Side-chain substitutions in a minibinder for a methionine–tRNA ligase domain

The starting design is a 71-residue minibinder that lays its β-strands and an adjoining loop against the strands of its target, the tRNA-binding domain of methionine–tRNA ligase from Leptospira interrogans serogroup Icterohaemorrhagiae serovar Lai. All structures and binding outcomes here are computer predictions, not measurements.

Target sequence: DLSKVELRVGQIVEAGPVDGADKLVNVKVDLGELGIKNVFAGIKVAYQPENLKGLKVVVVANLKPRKMKFGISEAMLLASGEGESLSLFIPHKDAKPGDRLK

Starting design: DKFERKGNYEVLTLKTKKGNEVVVWLDSSGKARVENTGAMAEFREKFRAAGSKAEVVAVAREAKARVDALE

Folding the sequences together gives this model.
């Protein structure tokens, strides 16, 4: 139900590997008024953690926190494709952390 | 209670009694953002309203005290 999905621009402020989960990257995303949210994302096939800091991304921001064995995931990064073709959605122009998608 | 620079942000970390952390990020304009781990959502508005580093530290200590009391 798309009416329940809240999409926001986020800016990655920290990114690193996940012990025990070699397909995941752990990122912290600045969502402006919504604060900093922790995310586990299966994007390592296409994105190395050291190349993500500073990147602006589109985030599903209203997810219930989910406990995982490696920590808590609080949001989801929007991406298309699979494998090495997996691509994060980013704003074309200079958007600000917390901006709503409309 | 010291801010550390991380890129264009300054970051304050306070450790709770059980070893968890209250972590607050200040952007280049001085606006504070708290890392959202469960109970921290109720402090977002207080962090948004803080107009100085001293006020941010005070809110962060209040948040730490709340977490410590719940453990």
């Amino acid at each position: 139900d798309l009416s329940k999905v809240e999409l926001r621009v986020g800016q990655i402020v920290e990114a690193g590997p996940v012990d025990g989960a070699d397909k995941l990257v752990n990122v912290k995303v600045d969502l402006g008024e919504l604060g900093i949210k922790n995310v586990f994302a299966g994007i390592k096939v296409a994105y190395q953690p050291e190349n993500l800091k500073g990147l602006k991304v589109v985030v599903v921001a209203n997810l219930k926190p989910r406990k995982m064995k490696f920590g808590i995931s609080e949001a989801m990064l929007l991406a298309s494709g699979e494998g090495e073709s997996l691509s994060l959605f980013i704003p074309h122009k200079d958007a600000k952390p917390g901006d709503r998608l409309k | 209670d010291k801010f550390e620079r991380k890129g264009n942000y300054e970051v304050l970390t306070l450790k709770t009694k059980k070893g968890n952390e209250v972590v607050v990020w200040l952007d280049s304009s001085g606006k504070a953002r708290v890392e959202n781990t469960g109970a921290m959502a109720e402090f977002r508005e207080k962090f948004r309203a803080a107009g100085s580093k001293a006020e941010v530290v005070a809110v962060a200590r209040e948040a730490k005290a709340r977490v410590d009391a719940l453990e």

The binder's Tyr9 and Trp25 cover a hydrophobic patch formed by target Val13 and Ile36, while its Val34 and Asn36 form main-chain hydrogen bonds with that isoleucine. Around this center, binder Lys6, Arg33 and Glu35 make salt bridges to target Glu14, Asp30 and Lys28, respectively. Each variant is made from, and compared with, the best design so far, called the parent sequence. Substitutions are always in the binder.

E35D shortens the loop glutamate that pairs with target Lys28 and rests against target Ile36. Versus the parent sequence, this variant is predicted to be a far weaker binder. No reliable binding mode emerges, suggesting that the loop, as it stands, depends on glutamate's reach.

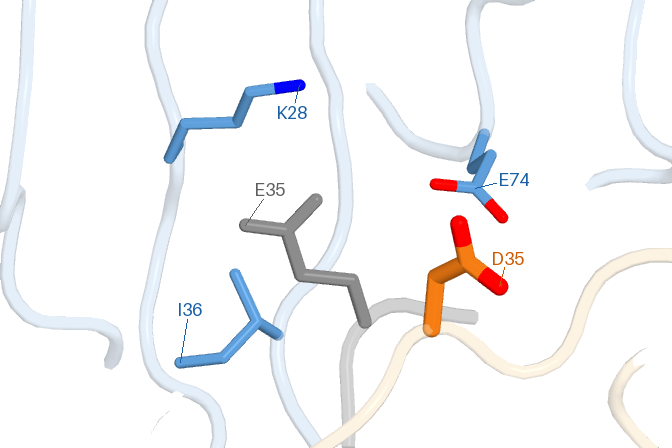
E35D beside target Lys28, Ile36 and Glu74, with the old side chain gray, the new one orange and target residues blue. The close-ups each come from a single predicted structure, whose polar contacts are dashed; the discussion ignores those that don't recur across predictions.

W25F shrinks the third-strand ring lying on target Val13, Glu14 and Ile36, and N36L replaces the loop asparagine that contacts target Ile36 and Glu74. The pair is expected to leave the binder much less able to bind. Lost aromatic surface or a lost polar amide could be responsible.

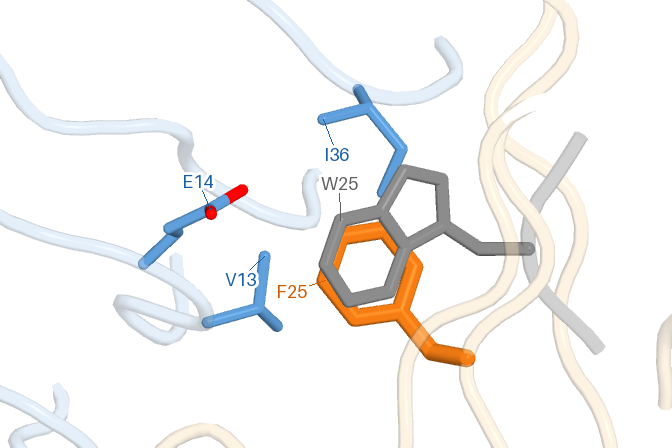
W25F near target Val13, Glu14 and Ile36.

Y9N removes the second-strand ring that covers target Val13 and hydrogen-bonds to target Asp30, while W25Y trims its neighbor on the patch. Their modelled effect is to reduce binding sharply. Both new residues are smaller and more polar, and may cover the patch poorly.

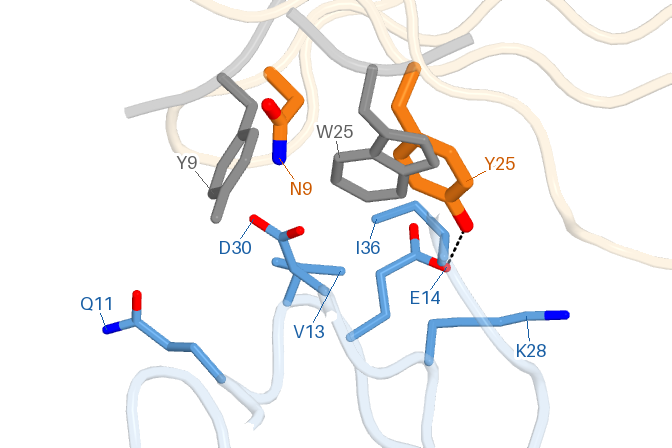
Y9N and W25Y with target Val13, Glu14, Asp30 and Ile36.

G7L adds a side chain to a loop glycine that grazes target Lys53. Once it is introduced, the design is predicted to become a weaker binder, with no well-defined placement. Glycine may permit a turn that leucine strains.

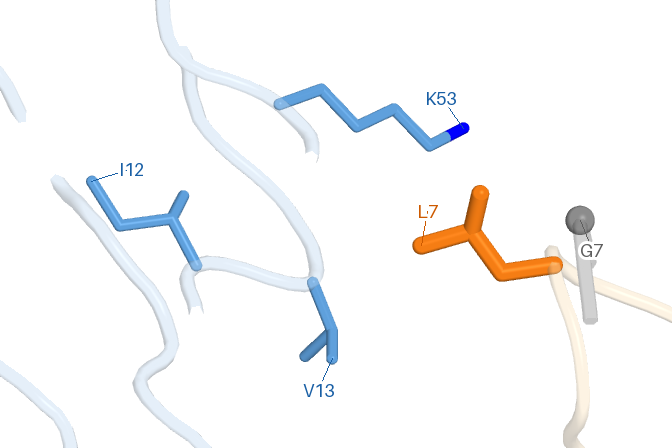
G7L near target Ile12, Val13 and Lys53.

R48E reverses a charge on the first helix, at the fringe of target Glu33. Binding holds about steady in the model, and the substitution is not kept. Glutamate makes the same glancing contact, probably too slight for charge to matter, although binder Arg33 loses touch with target Gly35.

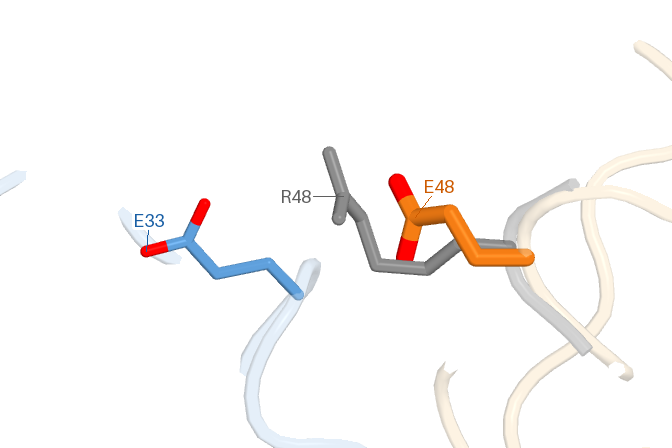
R48E beside target Glu33.

E35A removes the carboxylate facing target Lys28 and most of the chain against target Ile36. Predicted affinity comes out far behind the parent's. Alanine presumably cannot supply the anchoring that this version of the loop needs.

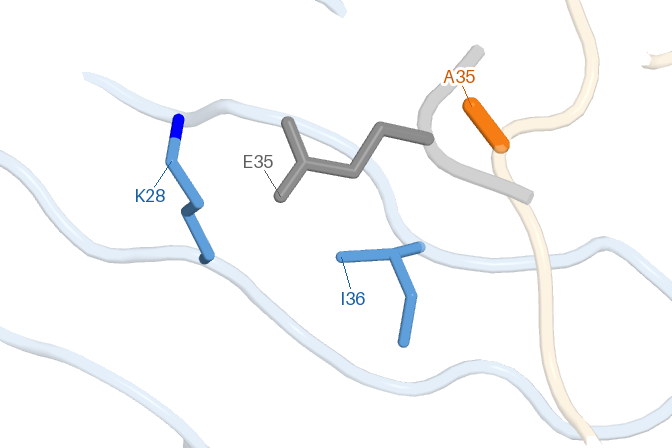
E35A beside target Lys28 and Ile36.

The next variant combines E35A and N36L, in the loop that meets target Lys28, Ile36 and Glu74, with M40D, at a helix position lacking steady contact. It is predicted to be much the weaker binder. E35A alone does comparable harm, so little can be learned about its companions.

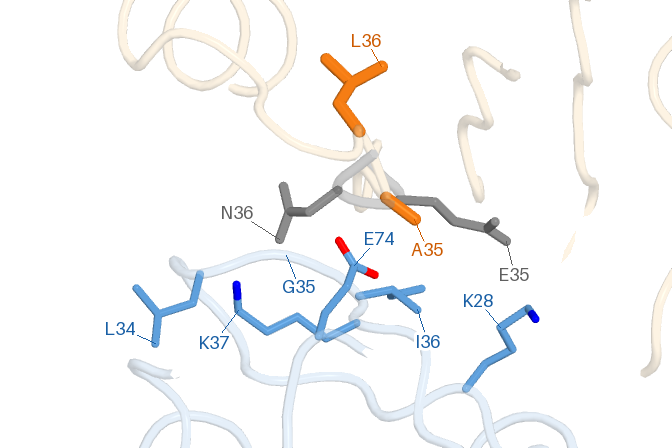
E35A and N36L with target Lys28, Ile36 and Glu74.

E35I replaces the partner of target Lys28 with a branched hydrocarbon, and T37H alters a loop residue with no lasting contact. The binder is expected to be far less able to bind. Hydrophobic bulk may be no substitute for the salt bridge, though histidine could also contribute.

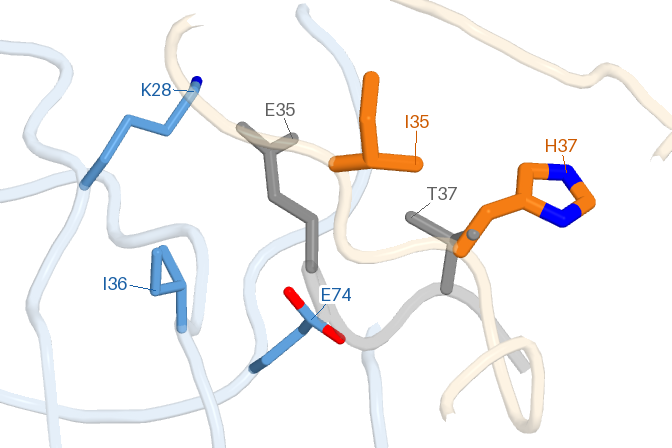
E35I and T37H near target Lys28, Ile36 and Glu74.

E35M with N36L makes two adjacent loop residues nonpolar where they meet target Lys28, Ile36 and Glu74. The computed effect is a large loss of binding. Two greasy side chains plausibly suit this partly charged surface badly, but their effects cannot be separated.

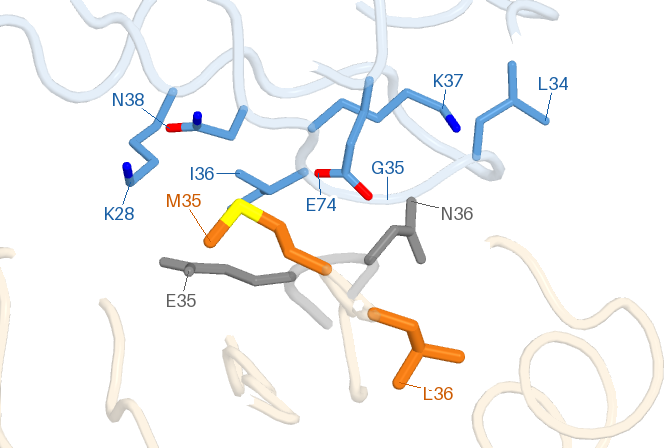
E35M and N36L with target Lys28, Ile36 and Glu74.

G38P puts proline at the start of the first helix, where glycine has no steady target contact. With it, the design becomes a tighter binder in the model and is the new parent sequence. Proline makes no steady contact either, but binder Tyr9 gains a hydrogen bond to target Gln11, binder Trp25 reaches target Lys28, and binder Arg44 bonds to the backbone of target Glu33. Binder Arg33 leaves target Gly35. Proline restricts backbone rotation, so it may steady the preceding binding loop.

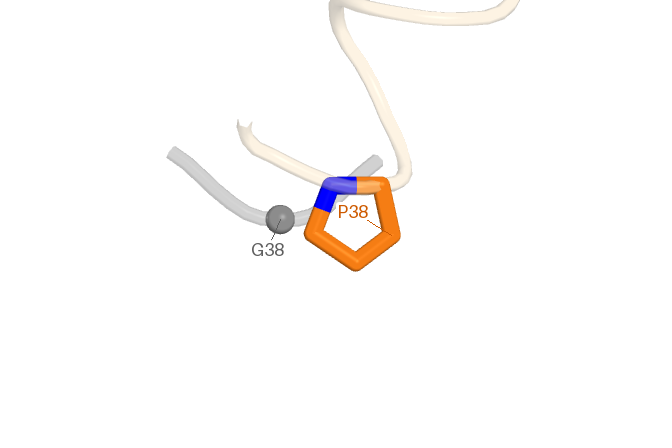
G38P, with no target residue close enough to be drawn.

Y9R, E35V and N36M together replace the ring on target Gln11, Val13 and Asp30, the partner of target Lys28, and an asparagine that now only brushes the target. Modelled binding drops steeply. Losing an aromatic contact and a charge pair at once is a plausible cause.

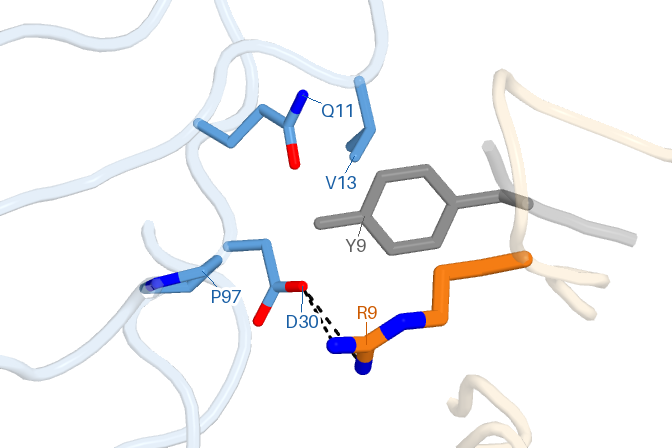
Y9R near target Gln11, Val13, Asp30 and Pro97.

E35D again shortens the glutamate on target Lys28 and Ile36, this time alongside R48K, at a helix position now without steady contact. Predicted affinity comes out ahead, and both substitutions join G38P in the parent sequence. Binder Asp35 makes no salt bridge and only skims target Ile36. Binder Asn36 gains a hydrogen bond to the backbone of that isoleucine, while binder Arg44 loses its bond to target Glu33. The contrast with E35D in the starting design shows that context matters: a loop steadied by proline may no longer need the salt bridge, although a role for R48K cannot be excluded.

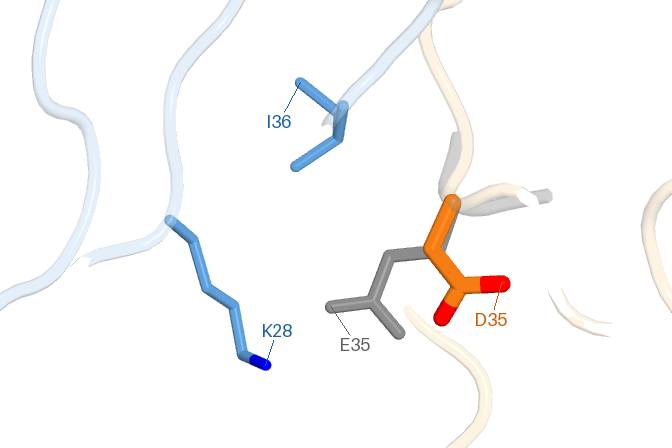
E35D beside target Lys28 and Ile36.

R5E reverses a first-strand charge with no steady contact, and V34F enlarges the loop residue whose backbone pairs with target Ile36. Versus the parent sequence, this is predicted to be about an equally good binder, and the parent stays. The main-chain bond survives, as it needs no particular side chain, but binder Asn36 loses its bond to target Ile36.

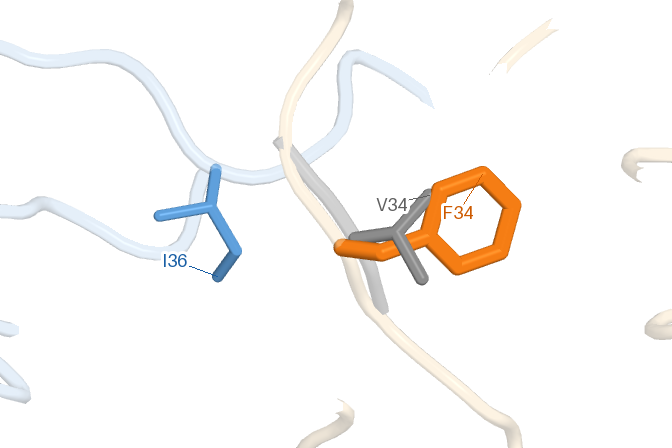
V34F beside target Ile36.

W25V removes the ring spanning target Val13, Glu14, Lys28 and Ile36, while V34W puts tryptophan at the backbone-pairing position. This is expected to leave the binder far less able to bind. No convincing complex forms, suggesting that a ring in the loop cannot replace one over the patch.

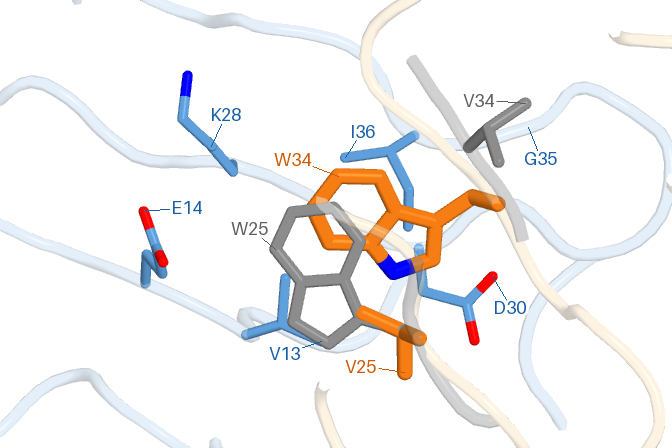
W25V and V34W with target Val13, Glu14, Lys28 and Ile36.

R33H changes the fourth-strand arginine, which in this parent hydrogen-bonds to the backbone of target Gly32 and lies against target Gly32 and Ile36. Its predicted effect is to reduce binding greatly. Histidine is probably too short and rigid to provide both the packing and the hydrogen bond.

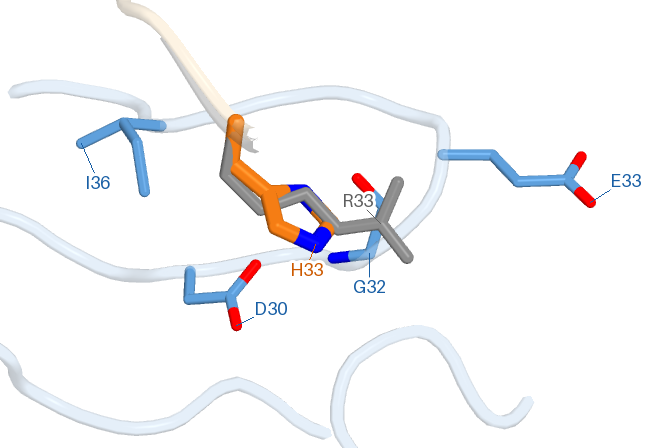
R33H near target Asp30, Gly32, Glu33 and Ile36.

R33Y replaces the same arginine, and V34L changes its neighbor, which pairs with target Ile36. Once they are introduced, the modelled binder becomes far weaker. Since binder position 34 accepts phenylalanine, losing arginine is the likelier cause.

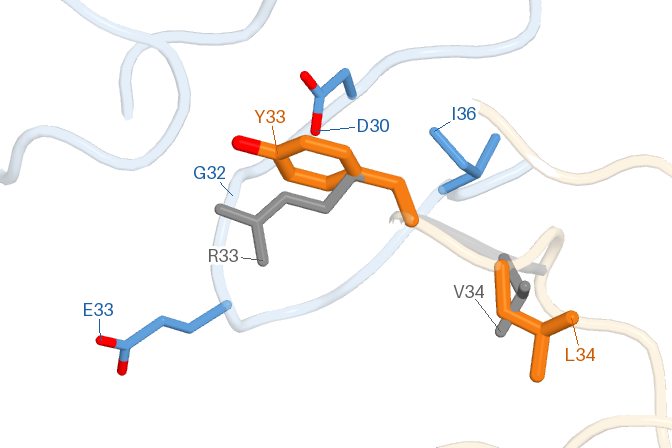
R33Y and V34L near target Asp30, Gly32, Glu33 and Ile36.

V34F is next made alone, at the backbone contact with target Ile36. Binding holds roughly steady, according to the model, and the parent is unchanged. Again the main-chain bond persists and the bond from binder Asn36 is lost; the ring adds no evident contact.

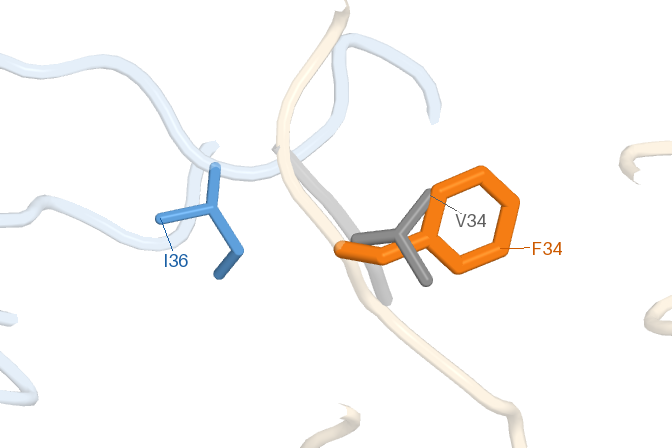
V34F beside target Ile36.

W25L, R33Q and N36K alter the ring on the hydrophobic patch, the arginine at target Gly32 and the asparagine bonded to target Ile36. Computed affinity comes out far behind. This fits the earlier losses at binder positions 25 and 33, though no single substitution can be blamed.

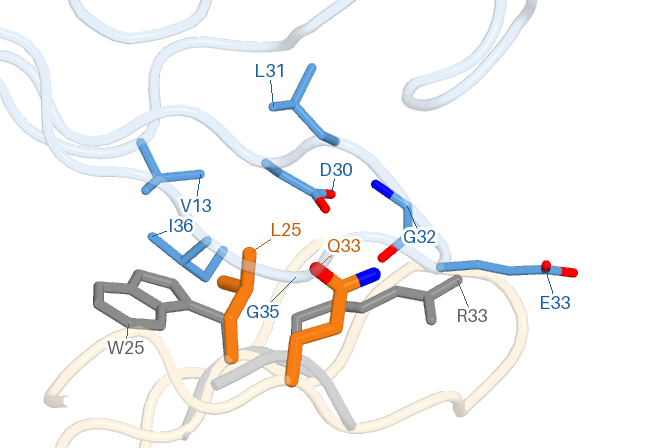
W25L and R33Q with target Val13, Asp30, Gly32 and Ile36.

R5E and S28E, at strand and loop positions without steady contacts, are combined with V34F opposite target Ile36. Versus the parent sequence, this variant is predicted to be the stronger binder, and all three are kept. Binder Phe34 retains the main-chain bond and binder Asn8 gains a hydrogen bond to target Gln11, while binder Asn36 loses its bond to target Ile36. Because R5E with V34F is about neutral in the same parent, S28E appears to make the difference, at least in their company. The new glutamates make no steady contact, so the interface does not explain how.

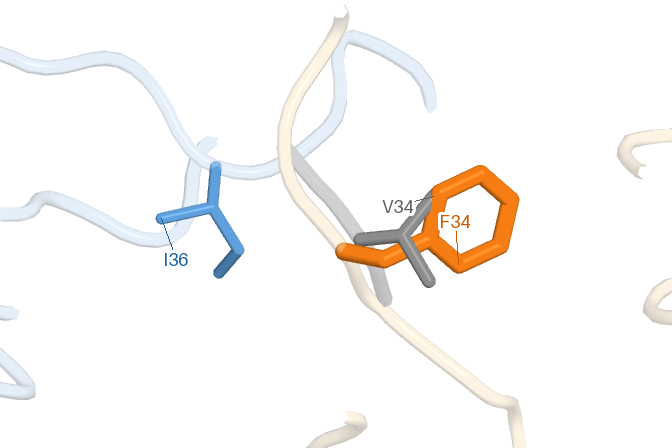
V34F beside target Ile36.

This variant is the best overall. It carries R5E, S28E, V34F, E35D, G38P and R48K, and is predicted to bind far better than the starting design, with a confidently modelled interface.

Final design: DKFEEKGNYEVLTLKTKKGNEVVVWLDESGKARFDNTPAMAEFREKFKAAGSKAEVVAVAREAKARVDALE

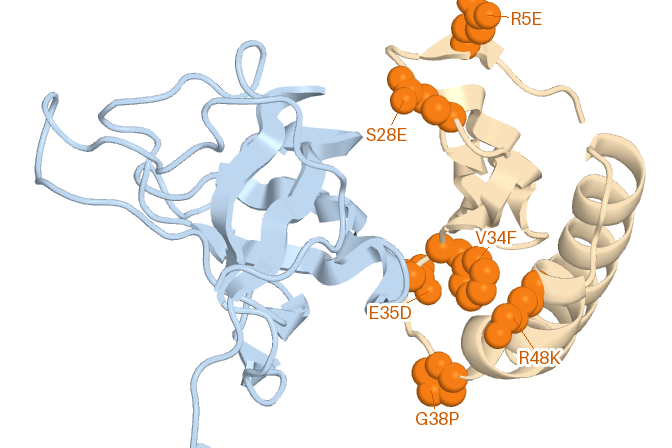
The final complex, with the target pale blue, the binder pale orange and side chains that differ from the start as orange spheres.

The predictions favor a binder with large aromatic residues over the target's hydrophobic patch: Tyr9 on target Val13, hydrogen-bonding to target Gln11 and Asp30, and Trp25 across target Val13, Glu14 and Ile36. They also favor a long hydrogen-bond donor, binder Arg33, at target Gly32. Binder position 34 pairs with target Ile36 through its backbone and accepts valine or phenylalanine, while binder Asn8 and Asn36 add hydrogen bonds to target Gln11 and the backbone of target Leu34. Away from direct contact, binder Pro38 is favored, as is Glu28 in the final combination.

The changes to avoid in the binder are replacing Arg33, putting leucine in place of Gly7, and making position 35 nonpolar; aspartate is favored there only alongside Pro38 and Lys48. Replacing Tyr9, Trp25 or Asn36 also looks unfavorable, although that evidence comes entirely from combined substitutions.